Student: This site mixes greasy side chains with positive charges and exposed backbone. How can a binder cover the first while finding polar partners for the rest?

Tutor: That is the problem posed by this ferredoxin from Stanieria. All structures and changes in binding here are computed, not measured.

Student: The target sequence is: MTSIKFVKEDKEIIAANGANLREKALQNGIDIYTLRGKLVNCGGYGQCGTCIVEIVEGMENLSPKTLFEERKLKRKPDSYRLACQTLVNGAISVKTKP

The starting antibody Fv is: VH: QVQLVESGPEMRKPGESLKISCKTSGYTFTDYFIAWVRQLPGKGLQWMGIIYPGEGVIRYHPSVQGHVTMSTDSSLTTAYLQWSSLKASDTGIYYCARLGGPPGPGTDPYSWGQGTLVTVSS VL: DIQLTQSPDSLAVSLGERATINCKSSQSLIDDDTGNNLLAWYQHKSGQPPKLLFFWADLRASGVSDRFSGSGSGTDFTLTIDNLQAEDVALYYCQHVDPDSSNFGQGTKLEIK

The predicted pose of the binder on its target:
Amino acid sequence: MTSIKFVKEDKEIIAANGANLREKALQNGIDIYTLRGKLVNCGGYGQCGTCIVEIVEGMENLSPKTLFEERKLKRKPDSYRLACQTLVNGAISVKTKP
Amino acid sequence: QVQLVESGPEMRKPGESLKISCKTSGYTFTDYFIAWVRQLPGKGLQWMGIIYPGEGVIRYHPSVQGHVTMSTDSSLTTAYLQWSSLKASDTGIYYCARLGGPPGPGTDPYSWGQGTLVTVSS
Amino acid sequence: DIQLTQSPDSLAVSLGERATINCKSSQSLIDDDTGNNLLAWYQHKSGQPPKLLFFWADLRASGVSDRFSGSGSGTDFTLTIDNLQAEDVALYYCQHVDPDSSNFGQGTKLEIK
């Protein structure tokens, strides 16, 4: 069991190891998309890079960055992930819409 | 199946009011944006703005800000575009479109209404 | 405010040949957050609503023939139609897509030579 804390929403959820961060956020009513991201997204195929979050704590508890993330986030701090590409294997704190 | 059905053609004189509608079906109304796009005589397509009923967001293009009002009625799954005082230069075809939406598999980028002809002349 | 200029304003191309339509923006359309180009292409035939061809400059919409291709980045974008067919006669528009502002290009009329 792992804890995912959404710092802006002041909400903590419990998930099984290997949980997909995007799925858990959406299932729990956490709004991870900006208005632009809702308008111009690709429907969640992971082609668009619109599900950007910042990992505040627990980066070591996440699956490795995918090649797609490396490409889309190359100009962003190393703490940034794409929620749709991120599996959670331990406690983390996450900032949405960073 | 997604459908956007716009109200029928309108004829008006300058200074009159008008409200046209875009009735939607086949999807969750509050999950998607509704855009209005118009085509005026001798001009190309012009973006008028968007409304996102799920969050109550409205954004107007500067060229129509203050001249038109966009609104929705979620119980009727209907979007509206209205003028309090029409100008002859408002003559044109007005399209509504559903766009954006919740992130998920499958991308159907846009669904369009058939267009509403608005004619404003003395 | 972002202005889009298409070239040419009209063109005539023989059946089976290639049509090329350019779109130039006054500012970069790259979204700093995602790296995507916020540009769409549309086909508009008389008596029909507009039809989306490409999103993010080069992502093909559902139901669009592989004869069409979109390319470019930043400020310069191209729509290419290979093996031109009579059904491709239409107006073509590029559009900057953003919730806070959006503009279409002035349009390009494509005809059969």
């Amino acid at each position: 069991m792992t804890s995912i804390k959404f710092v802006k929403e002041d909400k903590e959820i419990i998930a099984a190891n290997g949980a997909n961060l995007r799925e858990k956020a959406l299932q729990n009513g956490i709004d991870i998309y900006t208005l632009r991201g809702k308008l111009v997204n690709c429907g969640g195929y992971g082609q668009c890079g619109t599900c950007i979050v910042e990992i505040v704590e627990g980066m070591e508890n996440l699956s490795p960055k995918t090649l797609f993330e490396e490409r889309k986030l190359k100009r962003k701090p190393d703490s940034y992930r794409l929620a749709c590409q991120t599996l959670v294997n331990g406690a983390i704190s996450v900032k949405t819409k960073p | 199946q997604v459908q956007l059905v716009e109200s029928g053609p309108e004829m008006r004189k300058p200074g009159e009011s008008l409200k046209i509608s875009c009735k939607t079906s086949g999807y969750t109304f509050t999950d998607y944006f509704i855009a209005w796009v118009r085509q005026l005589p001798g001009k190309g397509l012009q973006w008028m703005g968007i409304i996102y009923p799920g969050e109550g967001v409205i954004r107007y293009h500067p060229s129509v800000q203050g001249h038109v009002t966009m609104s929705t009625d979620s119980s009727l799954t209907t979007a509206y575009l209205q003028w309090s005082s029409l100008k002859a230069s408002d003559t044109g075809i007005y399209y509504c479109a559903r766009l954006g939406g919740p992130p998920g598999p499958g991308t159907d980028p846009y669904s369009w209404g058939q267009g509403t002809l608005v004619t404003v002349s003395s | 405010d972002i202005q889009l200029t298409q070239s040419p304003d009209s063109l005539a191309v023989s059946l089976g040949e290639r049509a090329t339509i350019n779109c130039k923006s006054s500012q970069s359309l790259i979204d700093d957050d995602t790296g995507n180009n916020l540009l769409a292409w549309y086909q508009h035939k008389s008596g029909q609503p507009p039809k989306l061809l490409f999103f993010w400059a080069d992502l093909r919409a559902s139901g669009v023939s592989d004869r069409f291709s979109g390319s470019g980045s930043g400020t310069d974008f191209t729509l290419t139609i290979d093996n031109l067919q009579a059904e491709d006669v239409a107006l073509y528009y590029c559009q900057h897509v953003d919730p806070d502002s959006s503009n279409f290009g002035q349009g390009t009329k494509l005809e059969i030579k």

Numbering runs sequentially along each chain. Binder residues carry VH or VL, and the rest are the target's. What does VH Gly101→Arg do?

Tutor: It is predicted to destabilize the complex. In CDR-H3, the glycine's backbone hydrogen-bonds to Lys38 and Asn41. Arginine yields no reliable pose, perhaps because it brings bulk and positive charge close to Lys38. The starting design remains the baseline, our best so far.

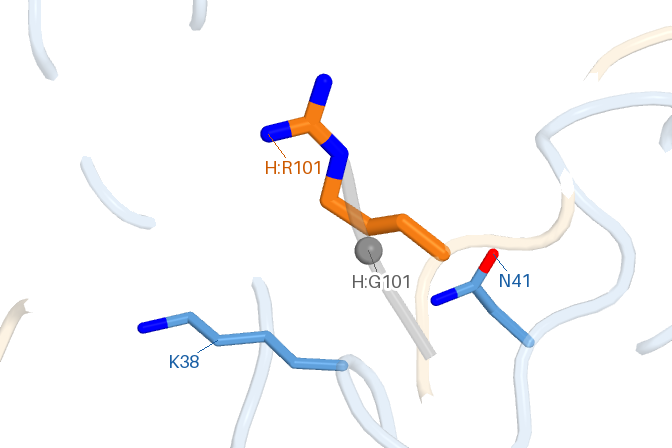
VH Gly101→Arg is overlaid on the earlier pose near Lys38 and Asn41, with the old side chain gray, the new orange and target residues blue. Throughout, dashed lines are the polar contacts of just the one model drawn; the text counts only contacts that most of the models share.

Student: And VL Asp33→Ala + VL Leu38→Asp?

Tutor: The pair scores below the baseline. These CDR-L1 residues supply a salt bridge to Lys76 and packing against Arg36, respectively. An aspartate near Arg36 sounds attractive, but the variant has no dependable pose, and either swap could be responsible.

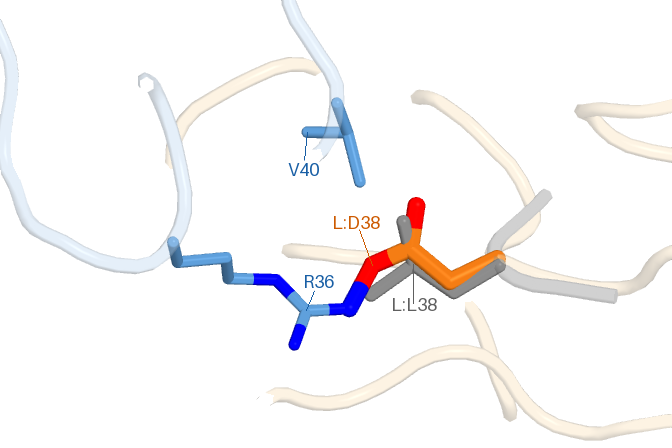
VL Leu38→Asp is shown with Arg36 and Val40.

Student: What about VH Tyr52→Leu + VL Asn36→Arg?

Tutor: That design is far less likely to bind, by the model. VH Tyr52 lies against Lys38, while VL Asn36 hydrogen-bonds to Lys72 and the Cys48 backbone. Arginine might repel Lys72, but the new pose is too uncertain to tell.

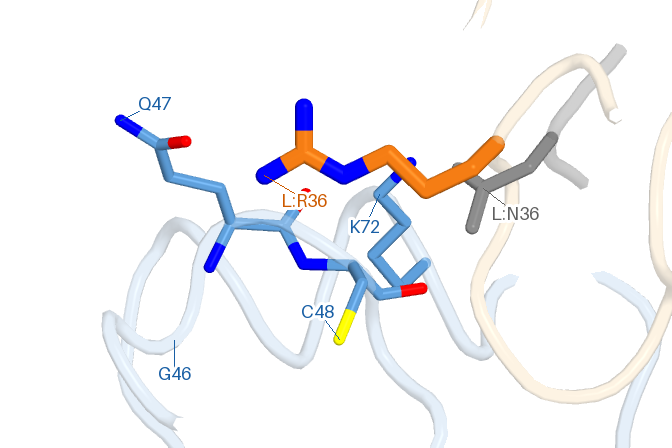
VL Asn36→Arg is overlaid on the earlier pose beside Gly46, Gln47, Cys48 and Lys72.

Student: How does VH Pro109→Ser + VL Leu59→Phe fare?

Tutor: It is predicted to stabilize the complex and becomes the baseline. In CDR-L2, leucine only grazes Gln47, whereas the broader phenylalanine ring rests on it. VH Val-free position 109 aside, contacts shift nearby too: VL Val97 gains Leu39, and VL Trp56 loses packing on Val40 and Asn41. Neither residue at VH 109 holds a steady target contact, yet the trial cannot separate the swaps.

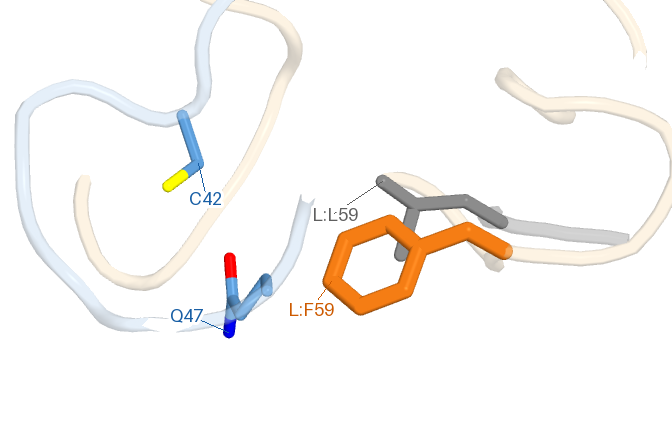
VL Leu59→Phe is shown with Cys42 and Gln47.

Student: What happens with VH Gly101→Leu + VL Thr34→Ser?

Tutor: It scores below the baseline. Serine keeps threonine's packing on Gly49 and Thr50 and its backbone bond to Lys72. Leucine packs on Asn41, which glycine only brushes in this baseline. Given the arginine result, VH 101 may need glycine's small size or flexibility, though the contacts don't explain the drop.

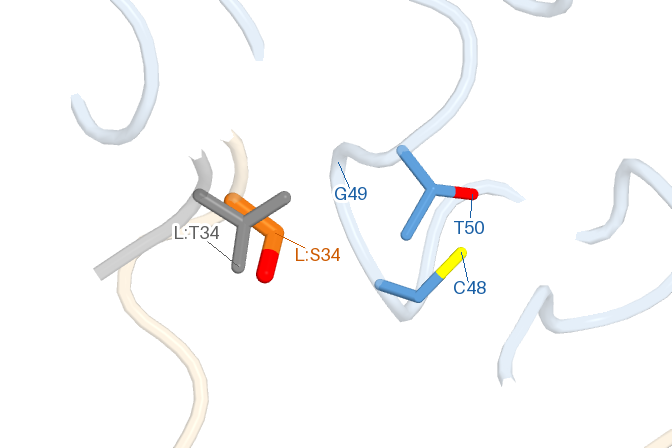
VL Thr34→Ser is shown with Cys48, Gly49 and Thr50.

Student: And VH Val57→Ile + VH Gly106→Ser?

Tutor: This design is more likely to bind, by the model, so both swaps carry forward. Isoleucine covers Leu35 as valine does. VH Gly106 has no steady contact in the baseline, but serine packs on Val40 and hydrogen-bonds to the backbone of Leu39 and Asn41. A small hydroxyl side chain suits exposed backbone, so it plausibly contributes, though isoleucine may too.

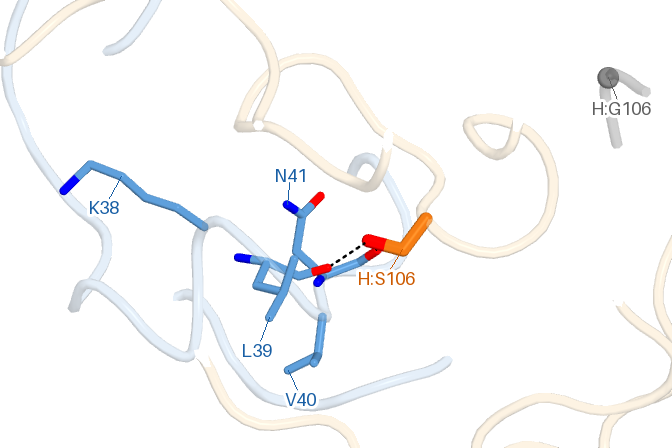
VH Gly106→Ser is shown with Lys38, Leu39, Val40 and Asn41, the old binder overlaid on the new pose.

Student: What does VL Asn36→Ile do?

Tutor: It scores above the baseline and replaces it. Asparagine's hydrogen bonds to Cys48 and Lys72 give way to isoleucine packing on Cys48. Polar groups must shed water to pair up, so nonpolar cover may be the better bargain here.

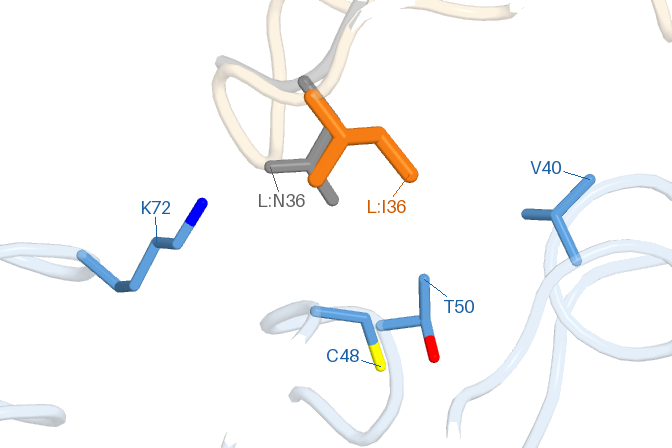
VL Asn36→Ile is shown with Val40, Cys48, Thr50 and Lys72.

Student: How about VL Ile36→Ala + VL Asp98→Gln?

Tutor: The pair is predicted to destabilize the complex greatly. Alanine hardly reaches Cys48, and neutral glutamine in CDR-L3 gives up the salt bridge to Arg36. VH Ser106 also loses its hold on Leu39, Val40 and Asn41, so the disruption extends beyond the swapped positions.

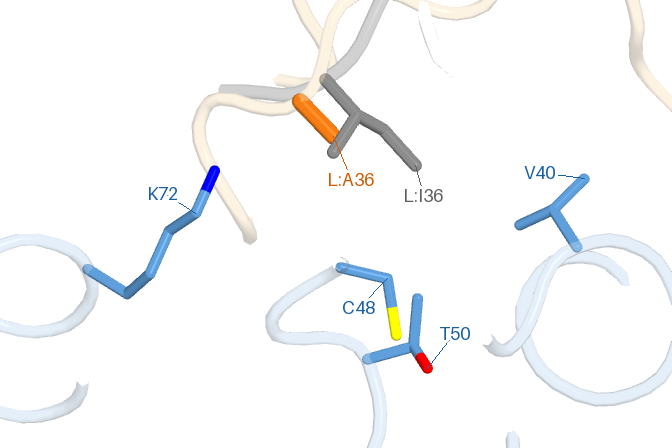
VL Ile36→Ala is shown with Val40, Cys48, Thr50 and Lys72.

Student: And VL Gly35→Tyr + VL Phe55→Leu?

Tutor: Together they score below the baseline. Tyrosine reaches Arg75, where glycine merely skims Lys72. However, framework residue VL Phe55 packs on Val40, and leucine scarcely does. VH Ile50 also loses Leu39. The new contact may not repay that lost hydrophobic cover.

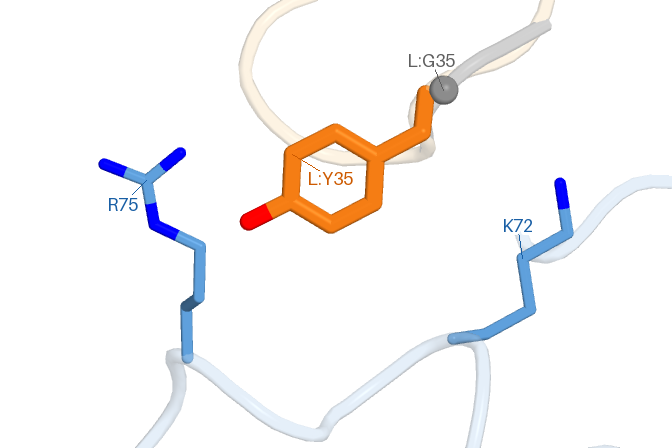
VL Gly35→Tyr is shown with Lys72 and Arg75.

Student: What comes of VH Gly54→Ser?

Tutor: It scores about level with the baseline, which stays. Neither residue makes lasting contact with the target from this spot in CDR-H2.

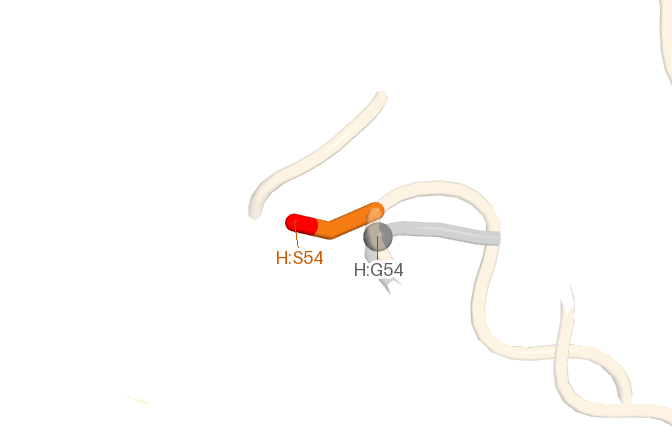
VH Gly54→Ser is shown with no target residue close enough to draw.

Student: What about VH Glu55→Tyr + VH Ser106→Asp?

Tutor: Binding is less likely, by the model. Glutamate forms a salt bridge with Lys38 but sits near the like-charged Asp31. Tyrosine trades that bridge for packing on both and a hydrogen bond to Asp31. Meanwhile, aspartate loses all of serine's steady contacts, perhaps because it cannot donate a side-chain hydrogen bond to backbone carbonyls. Tyrosine's own effect remains unknown.

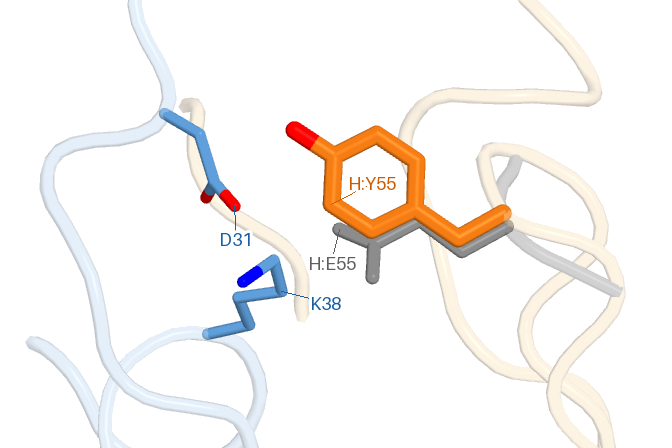
VH Glu55→Tyr is shown with Asp31 and Lys38.

Student: And VH Ser106→Ile + VL Phe55→Leu?

Tutor: This trial is predicted to destabilize the complex. Both original residues pack on Val40, and neither replacement keeps a steady target contact. Isoleucine also lacks the hydroxyl, suggesting that greasiness alone is not enough at VH 106.

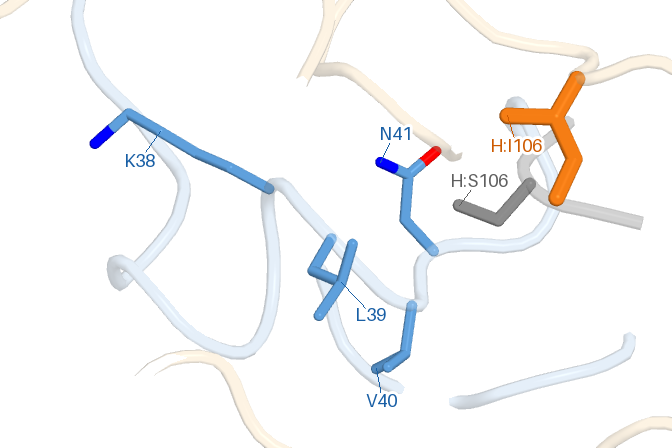
VH Ser106→Ile is shown with Lys38, Leu39, Val40 and Asn41.

Student: How does VL Ile36→Asn + VL Pro99→Tyr turn out?

Tutor: It scores below the baseline. Asparagine regains its hydrogen bonds in place of isoleucine's packing, reversing a swap that is favorable alone. Tyrosine keeps proline's contacts with Leu35 and Arg36 but loses Leu39. The reversal could account for the drop, leaving tyrosine's share unclear.

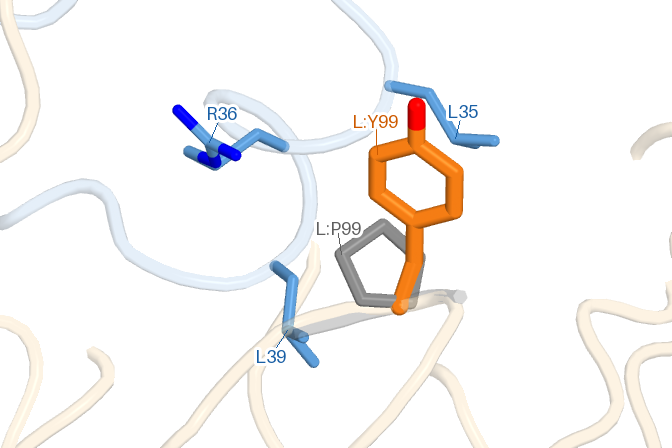
VL Pro99→Tyr is shown with Leu35, Arg36 and Leu39.

Student: What does VH Pro102→Ile do?

Tutor: Predicted binding is essentially unchanged, so proline stays. Both pack on Lys38. Isoleucine adds Leu26 and Tyr33 but loses the backbone hydrogen bond to Arg22, and these changes may cancel.

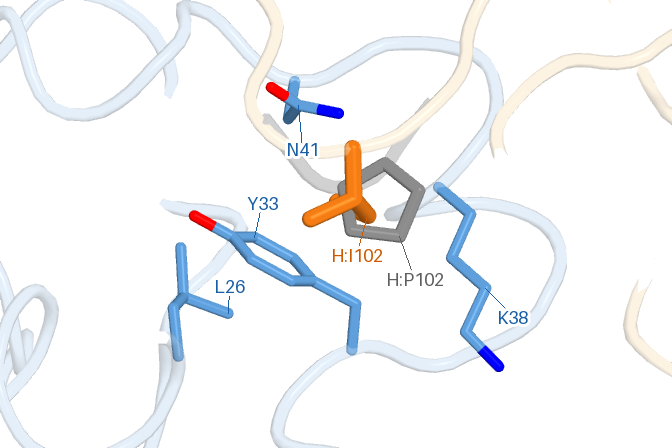
VH Pro102→Ile is shown with Leu26, Tyr33, Lys38 and Asn41.

Student: And VH Phe33→Ser + VL Gly35→Ile?

Tutor: The model makes this design less likely to bind. The CDR-H1 phenylalanine spans Leu35, Lys38 and Leu39, while serine only brushes Leu39. VL Ile35 gains a backbone bond to Lys72, and VH Tyr52 picks up Leu35, but these apparently fail to compensate.

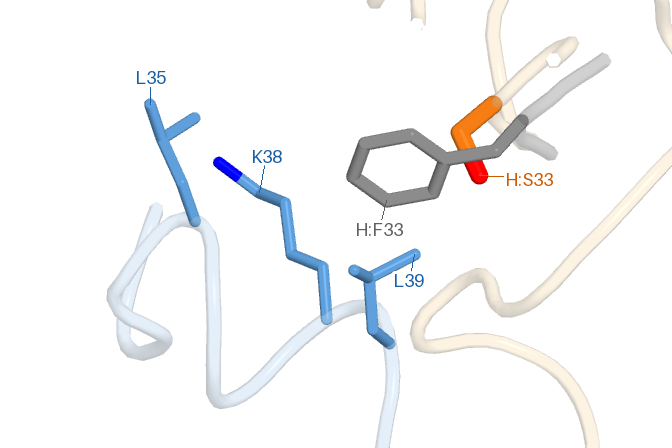
VH Phe33→Ser is shown with Leu35, Lys38 and Leu39.

Student: Which design comes out best overall?

Tutor: The one carrying VH Val57→Ile + VH Gly106→Ser + VH Pro109→Ser + VL Asn36→Ile + VL Leu59→Phe. It scores far above the start, with a confidently predicted interface.

Its sequence is: VH: QVQLVESGPEMRKPGESLKISCKTSGYTFTDYFIAWVRQLPGKGLQWMGIIYPGEGIIRYHPSVQGHVTMSTDSSLTTAYLQWSSLKASDTGIYYCARLGGPPGPSTDSYSWGQGTLVTVSS VL: DIQLTQSPDSLAVSLGERATINCKSSQSLIDDDTGINLLAWYQHKSGQPPKLLFFWADFRASGVSDRFSGSGSGTDFTLTIDNLQAEDVALYYCQHVDPDSSNFGQGTKLEIK

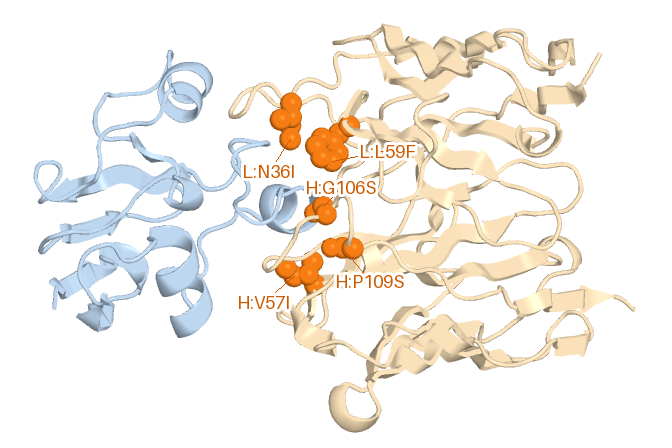
The final complex shows the target in pale blue, the binder in pale orange and side chains that differ from the start as orange spheres.

Student: So what does this target want from a binder?

Tutor: The predictions favor nonpolar cover for Leu35, Leu39 and Val40, supplied by VH Phe33, VH Ile57, VL Pro99 and VL Phe55. Around Gln47 and Cys48 they favor VL Trp56, VL Phe59 and VL Ile36, the last being the only gain traced to a single swap. Acidic side chains meet the positive charges: VL Asp31 and VL Asp98 at Arg36, VL Asp33 at Lys76, and VH Glu55 at Lys38.

Against the backbone from Lys38 to Asn41, they favor small residues, VH Gly101 and VH Ser106. They argue against bulk or charge at those positions, shrinking the aromatic rings, and dropping salt bridges, though most of that evidence comes from paired swaps.